Q: The target is a helix-turn-helix domain protein from Clostridium: MKVKIARIKKGLTQTEMRKKLKEEYSVGMSPNKIVAIEKGDYTRLRYCEMIAISKALETPVQELFF

The starting nanobody, numbered sequentially along its chain, is: QVQLVESGGGSVQAGGSLRLSCAASGNTYSIFIMGWFRQGPGKEREGVASITLSDGSTYYTDSVKGRFTISQDNAKNTIYLQMNSLKPEDTAMYFCAGLRRPSGYRYRQPPEFYWGRGTQVTVSS

Structure prediction before any mutation:
């Protein structure tokens, strides 16, 4: 999954990614939601969360989610 | 609200070329990324190429880099995928996709993805 790969390339655990999203982008995301997104399940993904993930991973939206 | 219509699919032999088109109609003014996905037999749908409409920046999956080129015609609300040096592995249903930027307080809404019906590309060895 491209989100998981991008997170690993940045050297972040899921916990560190959640912390970065909350602290730097004001996006709270549950552990289960991060797991679902990394498996490609975007049914509960919000626009602001998509943008925050893109910024946190320094990877364009189209590379992560298309 | 937004309709995406693909065209240009067909059958070719390996090494051949095809050009796909995707015309967007309806409330297209807030579509900011468009691109191509494909789904081969028994495979998951995968992203192929995309373009950010405002600045023309592009992304390609590794397996098509150097062979495929995405482009846009802003006047026609249309994107294209030029597919060269086609391989049997490129055989798939190709889908156009678009992503709308929500306005104002709607940033907490789900992203609005729009999908075309697909166009078949078949590459024989």
């Amino acid at each position: 999954m491209k989100v998981k790969i991008a997170r690993i390339k940045k050297g972040l655990t899921q916990t560190e990614m959640r912390k970065k999203l909350k602290e730097e982008y004001s996006v709270g995301m549950s552990p289960n939601k991060i797991v679902a997104i990394e498996k490609g399940d975007y049914t509960r993904l919000r626009y602001c969360e998509m943008i925050a993930i893109s910024k946190a991973l320094e990877t364009p939206v189209q590379e992560l989610f298309f | 609200q937004v309709q995406l219509v693909e065209s240009g699919g067909g059958s070719v032999q390996a090494g051949g070329s095809l050009r796909l088109s995707c015309a967007a109609s309806g409330n297209t003014y807030s579509i900011f990324i468009m691109g191509w996905f494909r789904q081969g037999p028994g495979k998951e749908r995968e992203g192929v190429a995309s373009i950010t409409l405002s600045d023309g920046s592009t992304y390609y999956t590794d397996s098509v880099k150097g062979r495929f080129t995405i482009s846009q015609d802003n006047a026609k609300n249309t994107i294209y995928l030029q597919m060269n040096s086609l391989k049997p592995e490129d055989t798939a249903m190709y889908f156009c996709a678009g992503l709308r930027r929500p306005s104002g307080y709607r940033y907490r809404q789900p992203p609005e993805f729009y999908w075309g019906r697909g166009t078949q590309v078949t590459v024989s060895s």

A: All structures and binding changes here come from computation, not measurement.

Q: What does Y59R do in the binder's CDR2?

A: The starting design has no reliable placement on the target, so Y59 has no assignable partners. Predicted binding is essentially unchanged, and the start remains the baseline. The mutant's placement is also uncertain, leaving no contacts to interpret.

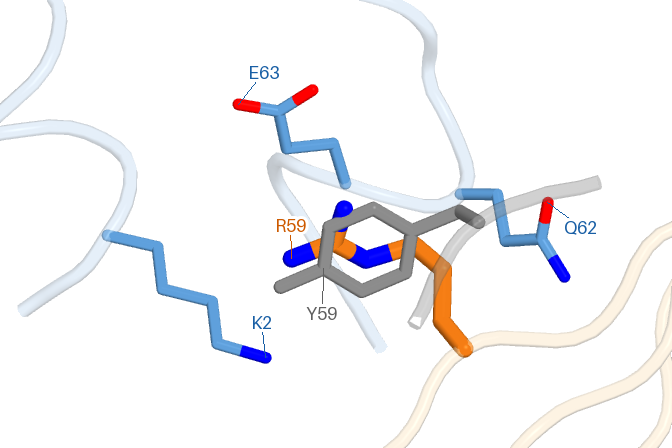
Y59R is shown with the old side chain gray, the new one orange, and target K2, Q62 and E63 blue. Here and below, any dashes link polar atoms that lie close in one sampled model; the text follows the consensus of the predictions, so the two can differ.

Q: And reversing a charge in CDR3 with R101D?

A: R101's partners are likewise unknown. The mutant is predicted to bind more weakly and is dropped. It still lacks a dependable pose, so the structure offers no explanation.

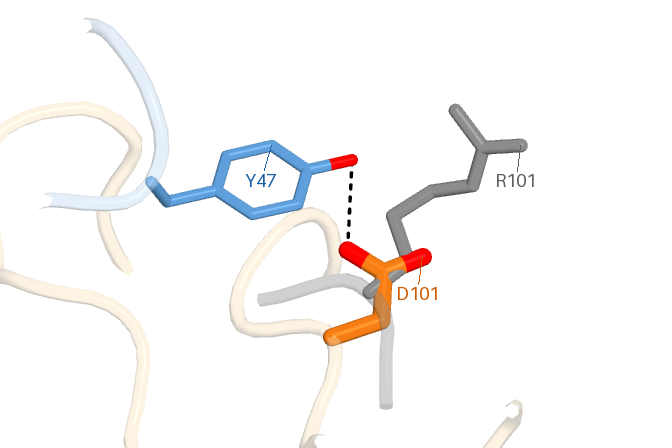
R101D is shown with target Y47.

Q: What about F32W, a larger aromatic in CDR1?

A: F32 has no contacts that can be trusted. The substitution is computed to be favorable and enters the baseline. A defined pose now emerges, with W32 against V61 in a target helix. The broader ring probably helps seat the binder on this nonpolar patch.

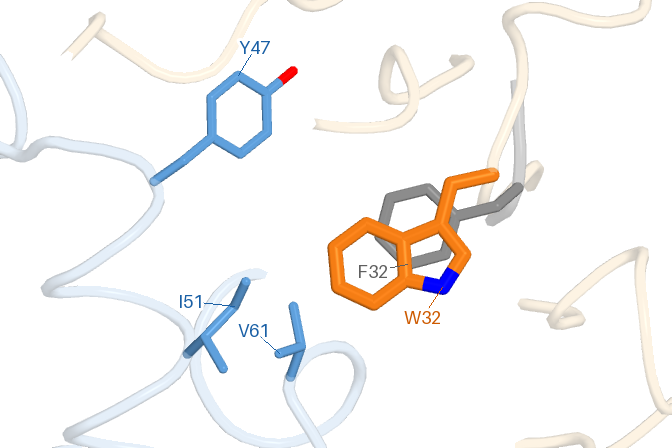
F32W is shown with target Y47, I51 and V61.

Q: How does W32M+Y59P fare?

A: W32 rests on target V61, and Y59 on target Q62. This mutant is predicted to bind more weakly, so both aromatics stay. M32 lies against target Y47, P59 only grazes Q62, and binder R100 and E112 lose backbone hydrogen bonds to Y47. New packing elsewhere, including on target F65 and F66, apparently cannot compensate, but either substitution could be responsible.

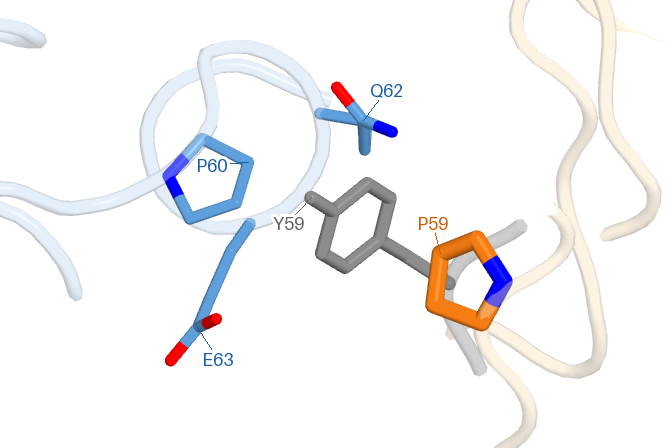
Y59P is shown with target P60, Q62 and E63.

Q: What happens with S57K+R100A, in CDR2 and CDR3?

A: S57 brushes target Q62, while R100 makes its backbone hydrogen bond to target Y47. The mutant is predicted to bind more tightly and becomes the baseline. K57 has no persistent partner, A100 just reaches Y47, and binder W32 gains a hydrogen bond to Y47. Binder E112 loses its bond to that tyrosine, and P111 its packing on target L45. Removing the arginine may let Y47 settle against W32, though neither substitution is tested alone.

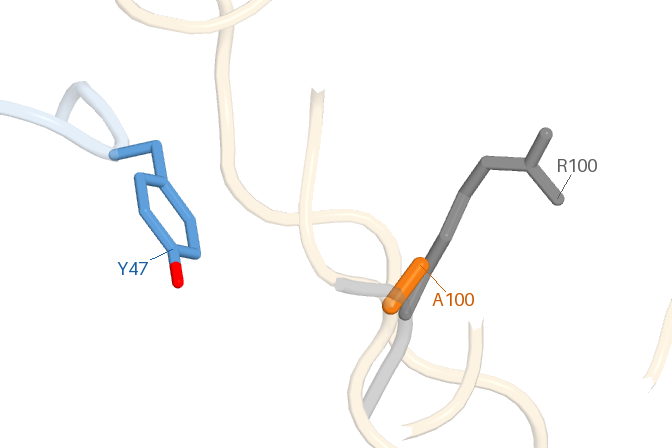
R100A is shown with target Y47.

Q: What about Y59Q+R108D, in the same loops?

A: Y59 now spreads across target P60, Q62 and E63, while R108 skims target R46 and C48. The pair is computed to be unfavorable and is discarded. Q59 retains only P60, and D108 only a faint touch on R46, although binder P111 regains target L45. Losing the broad tyrosine surface is a plausible cause, but the charge reversal may contribute.

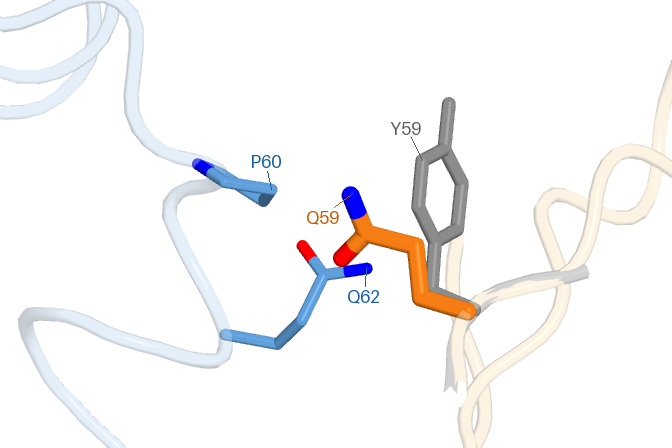
Y59Q is shown with target P60 and Q62, the old binder overlaid on the new pose.

Q: And L99W+R108Q, both in CDR3?

A: L99 sits against target M50 and F66, and R108 lightly meets target R46 and C48. Computed binding is about level, so the baseline stands. The pose shifts as W99 adds target Y42 and L45, while Q108 has no lasting contact. Other packing appears, but binder W32 loses its hydrogen bond to target Y47, and binder Y59 and Y107 lose some packing. The gains and losses seem to cancel.

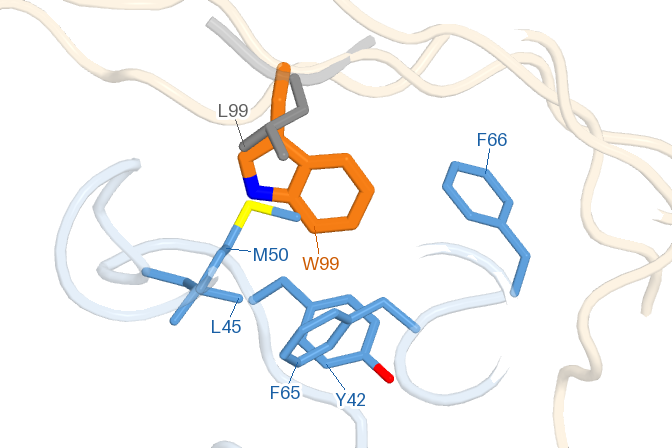
L99W is shown with target Y42, L45, M50, F65 and F66, the old binder overlaid on the new pose.

Q: What does P102I+Y107P do in CDR3?

A: Both original residues lean on target Y47, and Y107 also meets target C48 through packing and a backbone-to-backbone hydrogen bond. The mutant is predicted to bind more weakly and is set aside. I102 keeps Y47, but P107 retains only the packing on C48, and binder W32's bond to Y47 disappears. Proline has neither an aromatic ring nor a backbone NH, making Y107P the likelier cause.

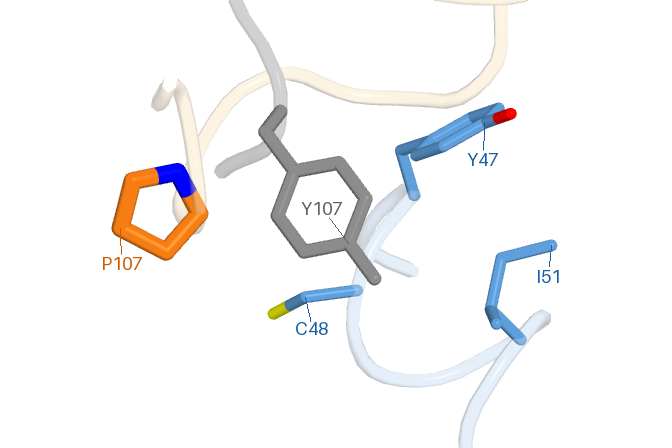
Y107P is shown with target Y47, C48 and I51.

Q: Further along that loop, what about Q109E+P110E?

A: Q109 shares a main-chain hydrogen bond with target Y47, and P110 grazes target L45, R46 and Y47. This pair is computed to be strongly unfavorable and is dropped. E109 keeps the bond, and E110's contacts remain slight. Y47 gains backbone bonds from binder A100 and E112 but loses its bond with W32. These contacts hardly explain so large a penalty; adjacent negative charges or lost proline stiffness might.

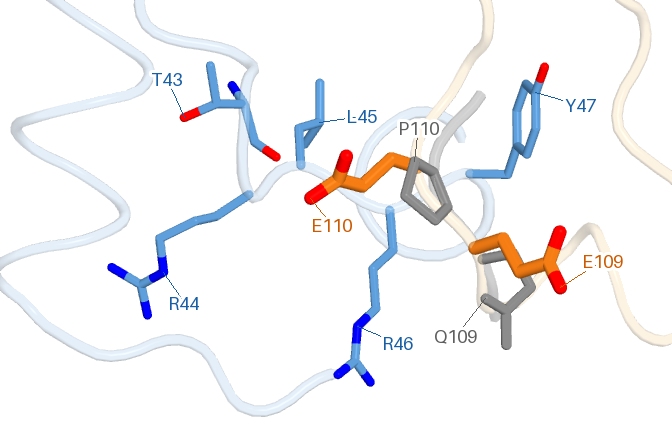
Q109E+P110E is shown with target T43, R44, L45, R46 and Y47.

Q: How does R108Y+E112P, also in CDR3, compare?

A: R108 only skims target R46 and C48, and E112 has no regular partner. The mutant is predicted to bind more tightly, and both substitutions join the baseline. Y108 rests on C48 and P112 on target Y47, while binder S50 and P111 gain packing on target F66 and L45, respectively. Rings probably cover this largely nonpolar surface better than charged side chains, though the credit cannot be divided between them.

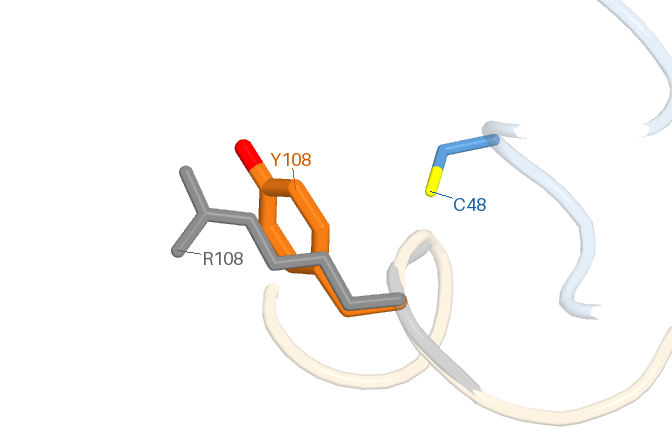
R108Y is shown with target C48.

Q: What if the neighboring prolines change, as in P110F+P111D?

A: P110 lightly touches target L45, R46 and Y47, whereas P111 nestles against those residues and M50. The combination is computed to be unfavorable, so the prolines stay. F110 lies on target R44 and R46, while D111 moves to target T43 and bonds backbone to backbone with L45. Binder Q109 loses its bond to Y47, and binder I33 and Y59 leave target V61 and P60. Aspartate may fit poorly in proline's nonpolar niche.

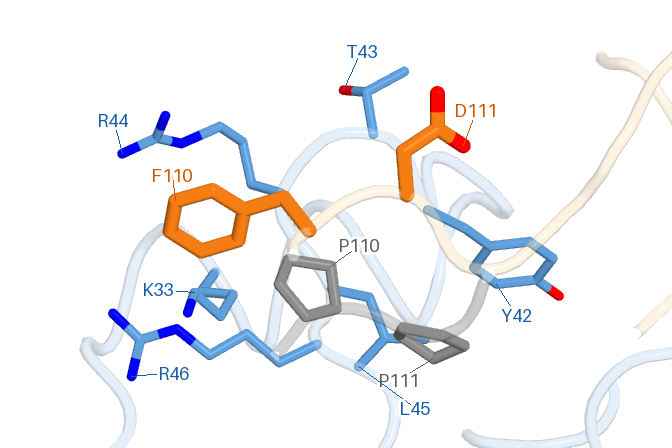
P110F+P111D is shown with target K33, Y42, T43, R44, L45 and R46, the old binder overlaid on the new pose.

Q: Back in CDR2, what does T52I do?

A: T52 forms a hydrogen bond with target Q62. This mutant is predicted to bind much more weakly, and threonine is retained. I52 touches Q62 but has no hydroxyl to bond with it. Q62 bonds to binder S50 and K57 instead, and the packing of I33 on target V61 and Y59 on target P60 is lost. Threonine's small, polar side chain probably keeps this helix aligned with the binder.

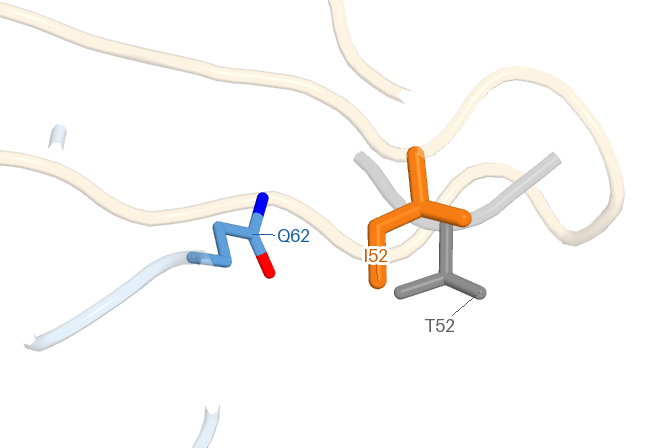
T52I is shown with target Q62.

Q: And Y59P+P111D?

A: Y59 covers target P60, Q62 and E63, and P111 covers target L45, R46, Y47 and M50. Together the substitutions are computed to be unfavorable, leaving the baseline in place. P59 holds only Q62. D111 turns to target T43, forming main-chain bonds with it and L45, while binder Q109's bond to Y47 breaks. Both positions give up broad packing, so both may contribute.

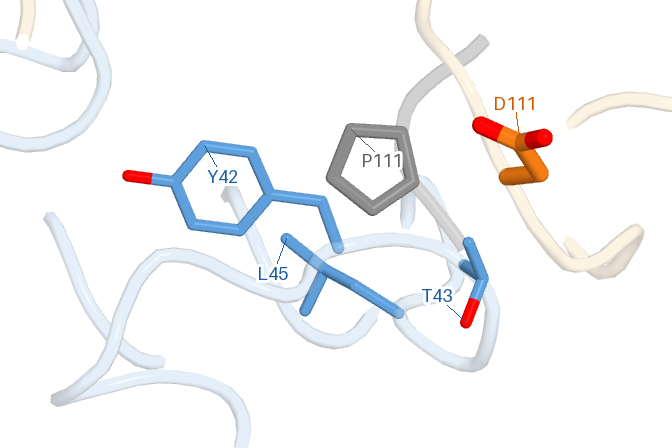
P111D is shown with target Y42, T43 and L45, the old binder overlaid on the new pose.

Q: What about L53I+P111D?

A: L53, in CDR2, has no consistent target contact, while P111 occupies its niche between target L45 and M50. The mutant is predicted to bind more weakly and is not kept. I53 also lacks a partner, and D111 again meets target T43 and the L45 backbone, with binder Q109's bond lost. Since L53I is conservative and makes no stable contact, P111D is the stronger suspect.

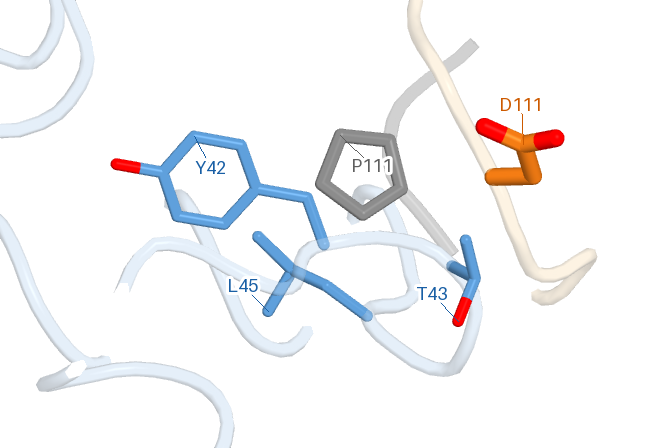
P111D appears with target Y42, T43 and L45, the old binder superimposed on the new pose.

Q: How does S103P+P110F, within CDR3, turn out?

A: S103 has no lasting partner, and P110 brushes target L45, R46 and Y47. This pair is computed to be unfavorable, so the baseline holds. F110 gains a main-chain hydrogen bond with Y47, but binder Y107 loses its own with target C48, and packing on target P60 and V61 thins. Relocating a proline may distort the loop.

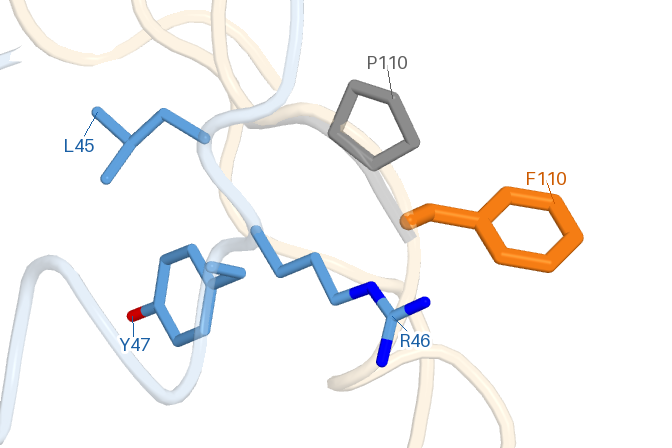
P110F is shown with target L45, R46 and Y47.

Q: And S103P+P111D?

A: S103 makes no regular contact, whereas P111 fits against target L45, R46, Y47 and M50. The mutant is predicted to bind more weakly and is discarded. P103 finds no partner, D111 shifts to target T43 and the L45 backbone, and binder Q109 loses its bond to Y47. This rearrangement accompanies every P111D mutant, suggesting that this substitution drives it.

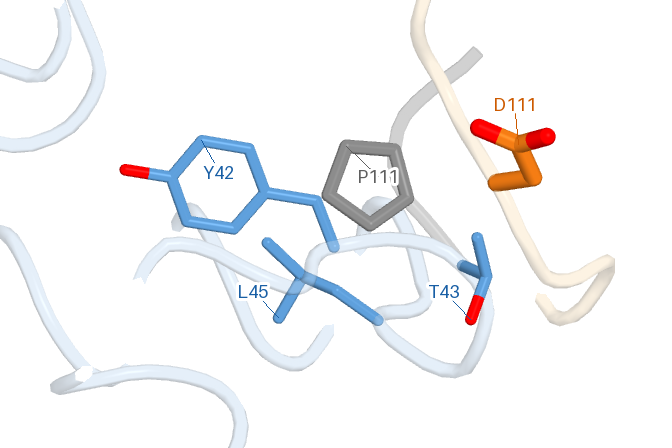
P111D is drawn with target Y42, T43 and L45, the old binder overlaid on the new pose.

Q: What does L53I+P110F give?

A: L53 has no stable contact, and P110 only skims target L45, R46 and Y47. The pair is computed to be strongly unfavorable and is dropped. I53 and F110 have much the same contacts as their predecessors. Target Q62 gains bonds to binder S50 and K57, while binder I33 and Y59 slip off target V61 and P60. Milder losses show that pattern too, so the contacts do not explain the size of this one.

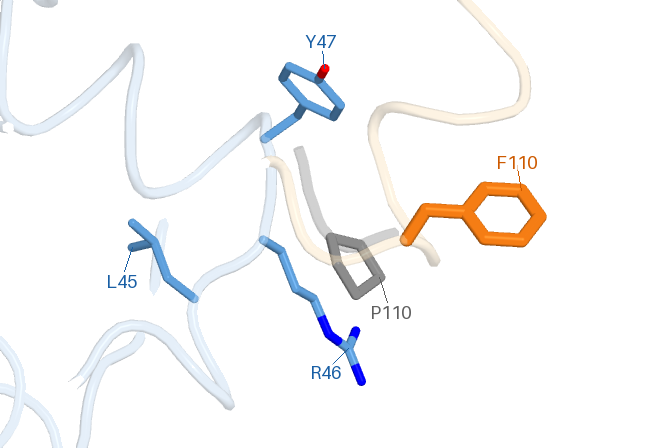
P110F appears with target L45, R46 and Y47.

Q: Which design comes out best overall?

A: The one carrying F32W+S57K+R100A+R108Y+E112P, which has a confidently modelled interface and is predicted to bind far more tightly than the start: QVQLVESGGGSVQAGGSLRLSCAASGNTYSIWIMGWFRQGPGKEREGVASITLSDGKTYYTDSVKGRFTISQDNAKNTIYLQMNSLKPEDTAMYFCAGLARPSGYRYYQPPPFYWGRGTQVTVSS

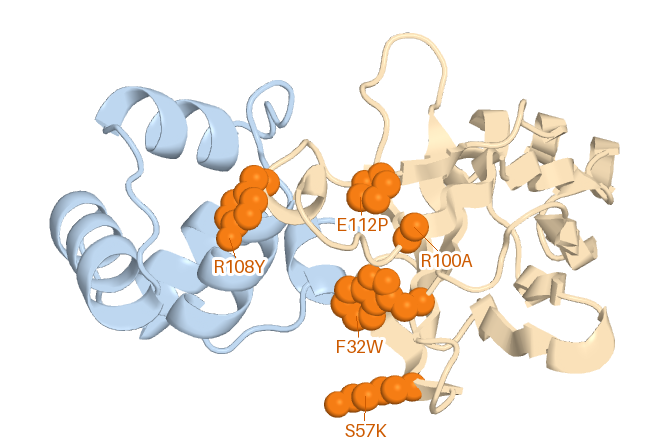
The final complex is shown with the target pale blue, the binder pale orange, and side chains that differ from the start as orange spheres.

Q: What does this target want from a binder?

A: The predictions favor nonpolar cover with well-placed hydrogen bonds. Around target Y47 and C48, that means rings from CDR3: P102, Y107, Y108, P111 and P112, supported by main-chain bonds from Y107 and Q109. Tryptophan at binder position 32 bridges target Y47 and V61. Along target P60 to E63, the models prefer a small hydrogen-bonding threonine at binder position 52 and a broad tyrosine at 59. Binder I33, F37, S50, L99 and F113 surround target F66, and extra bulk at 99 brings no evident gain in the pairing tried. Binder K57 and A100 are favored as a pair despite little direct contact.

The predictions argue most directly against isoleucine at binder position 52. Paired substitutions also caution against removing the aromatics at 32, 59 and 107, placing acidic residues at 109 to 111, and replacing P110, which may shape the loop even though it scarcely meets the target.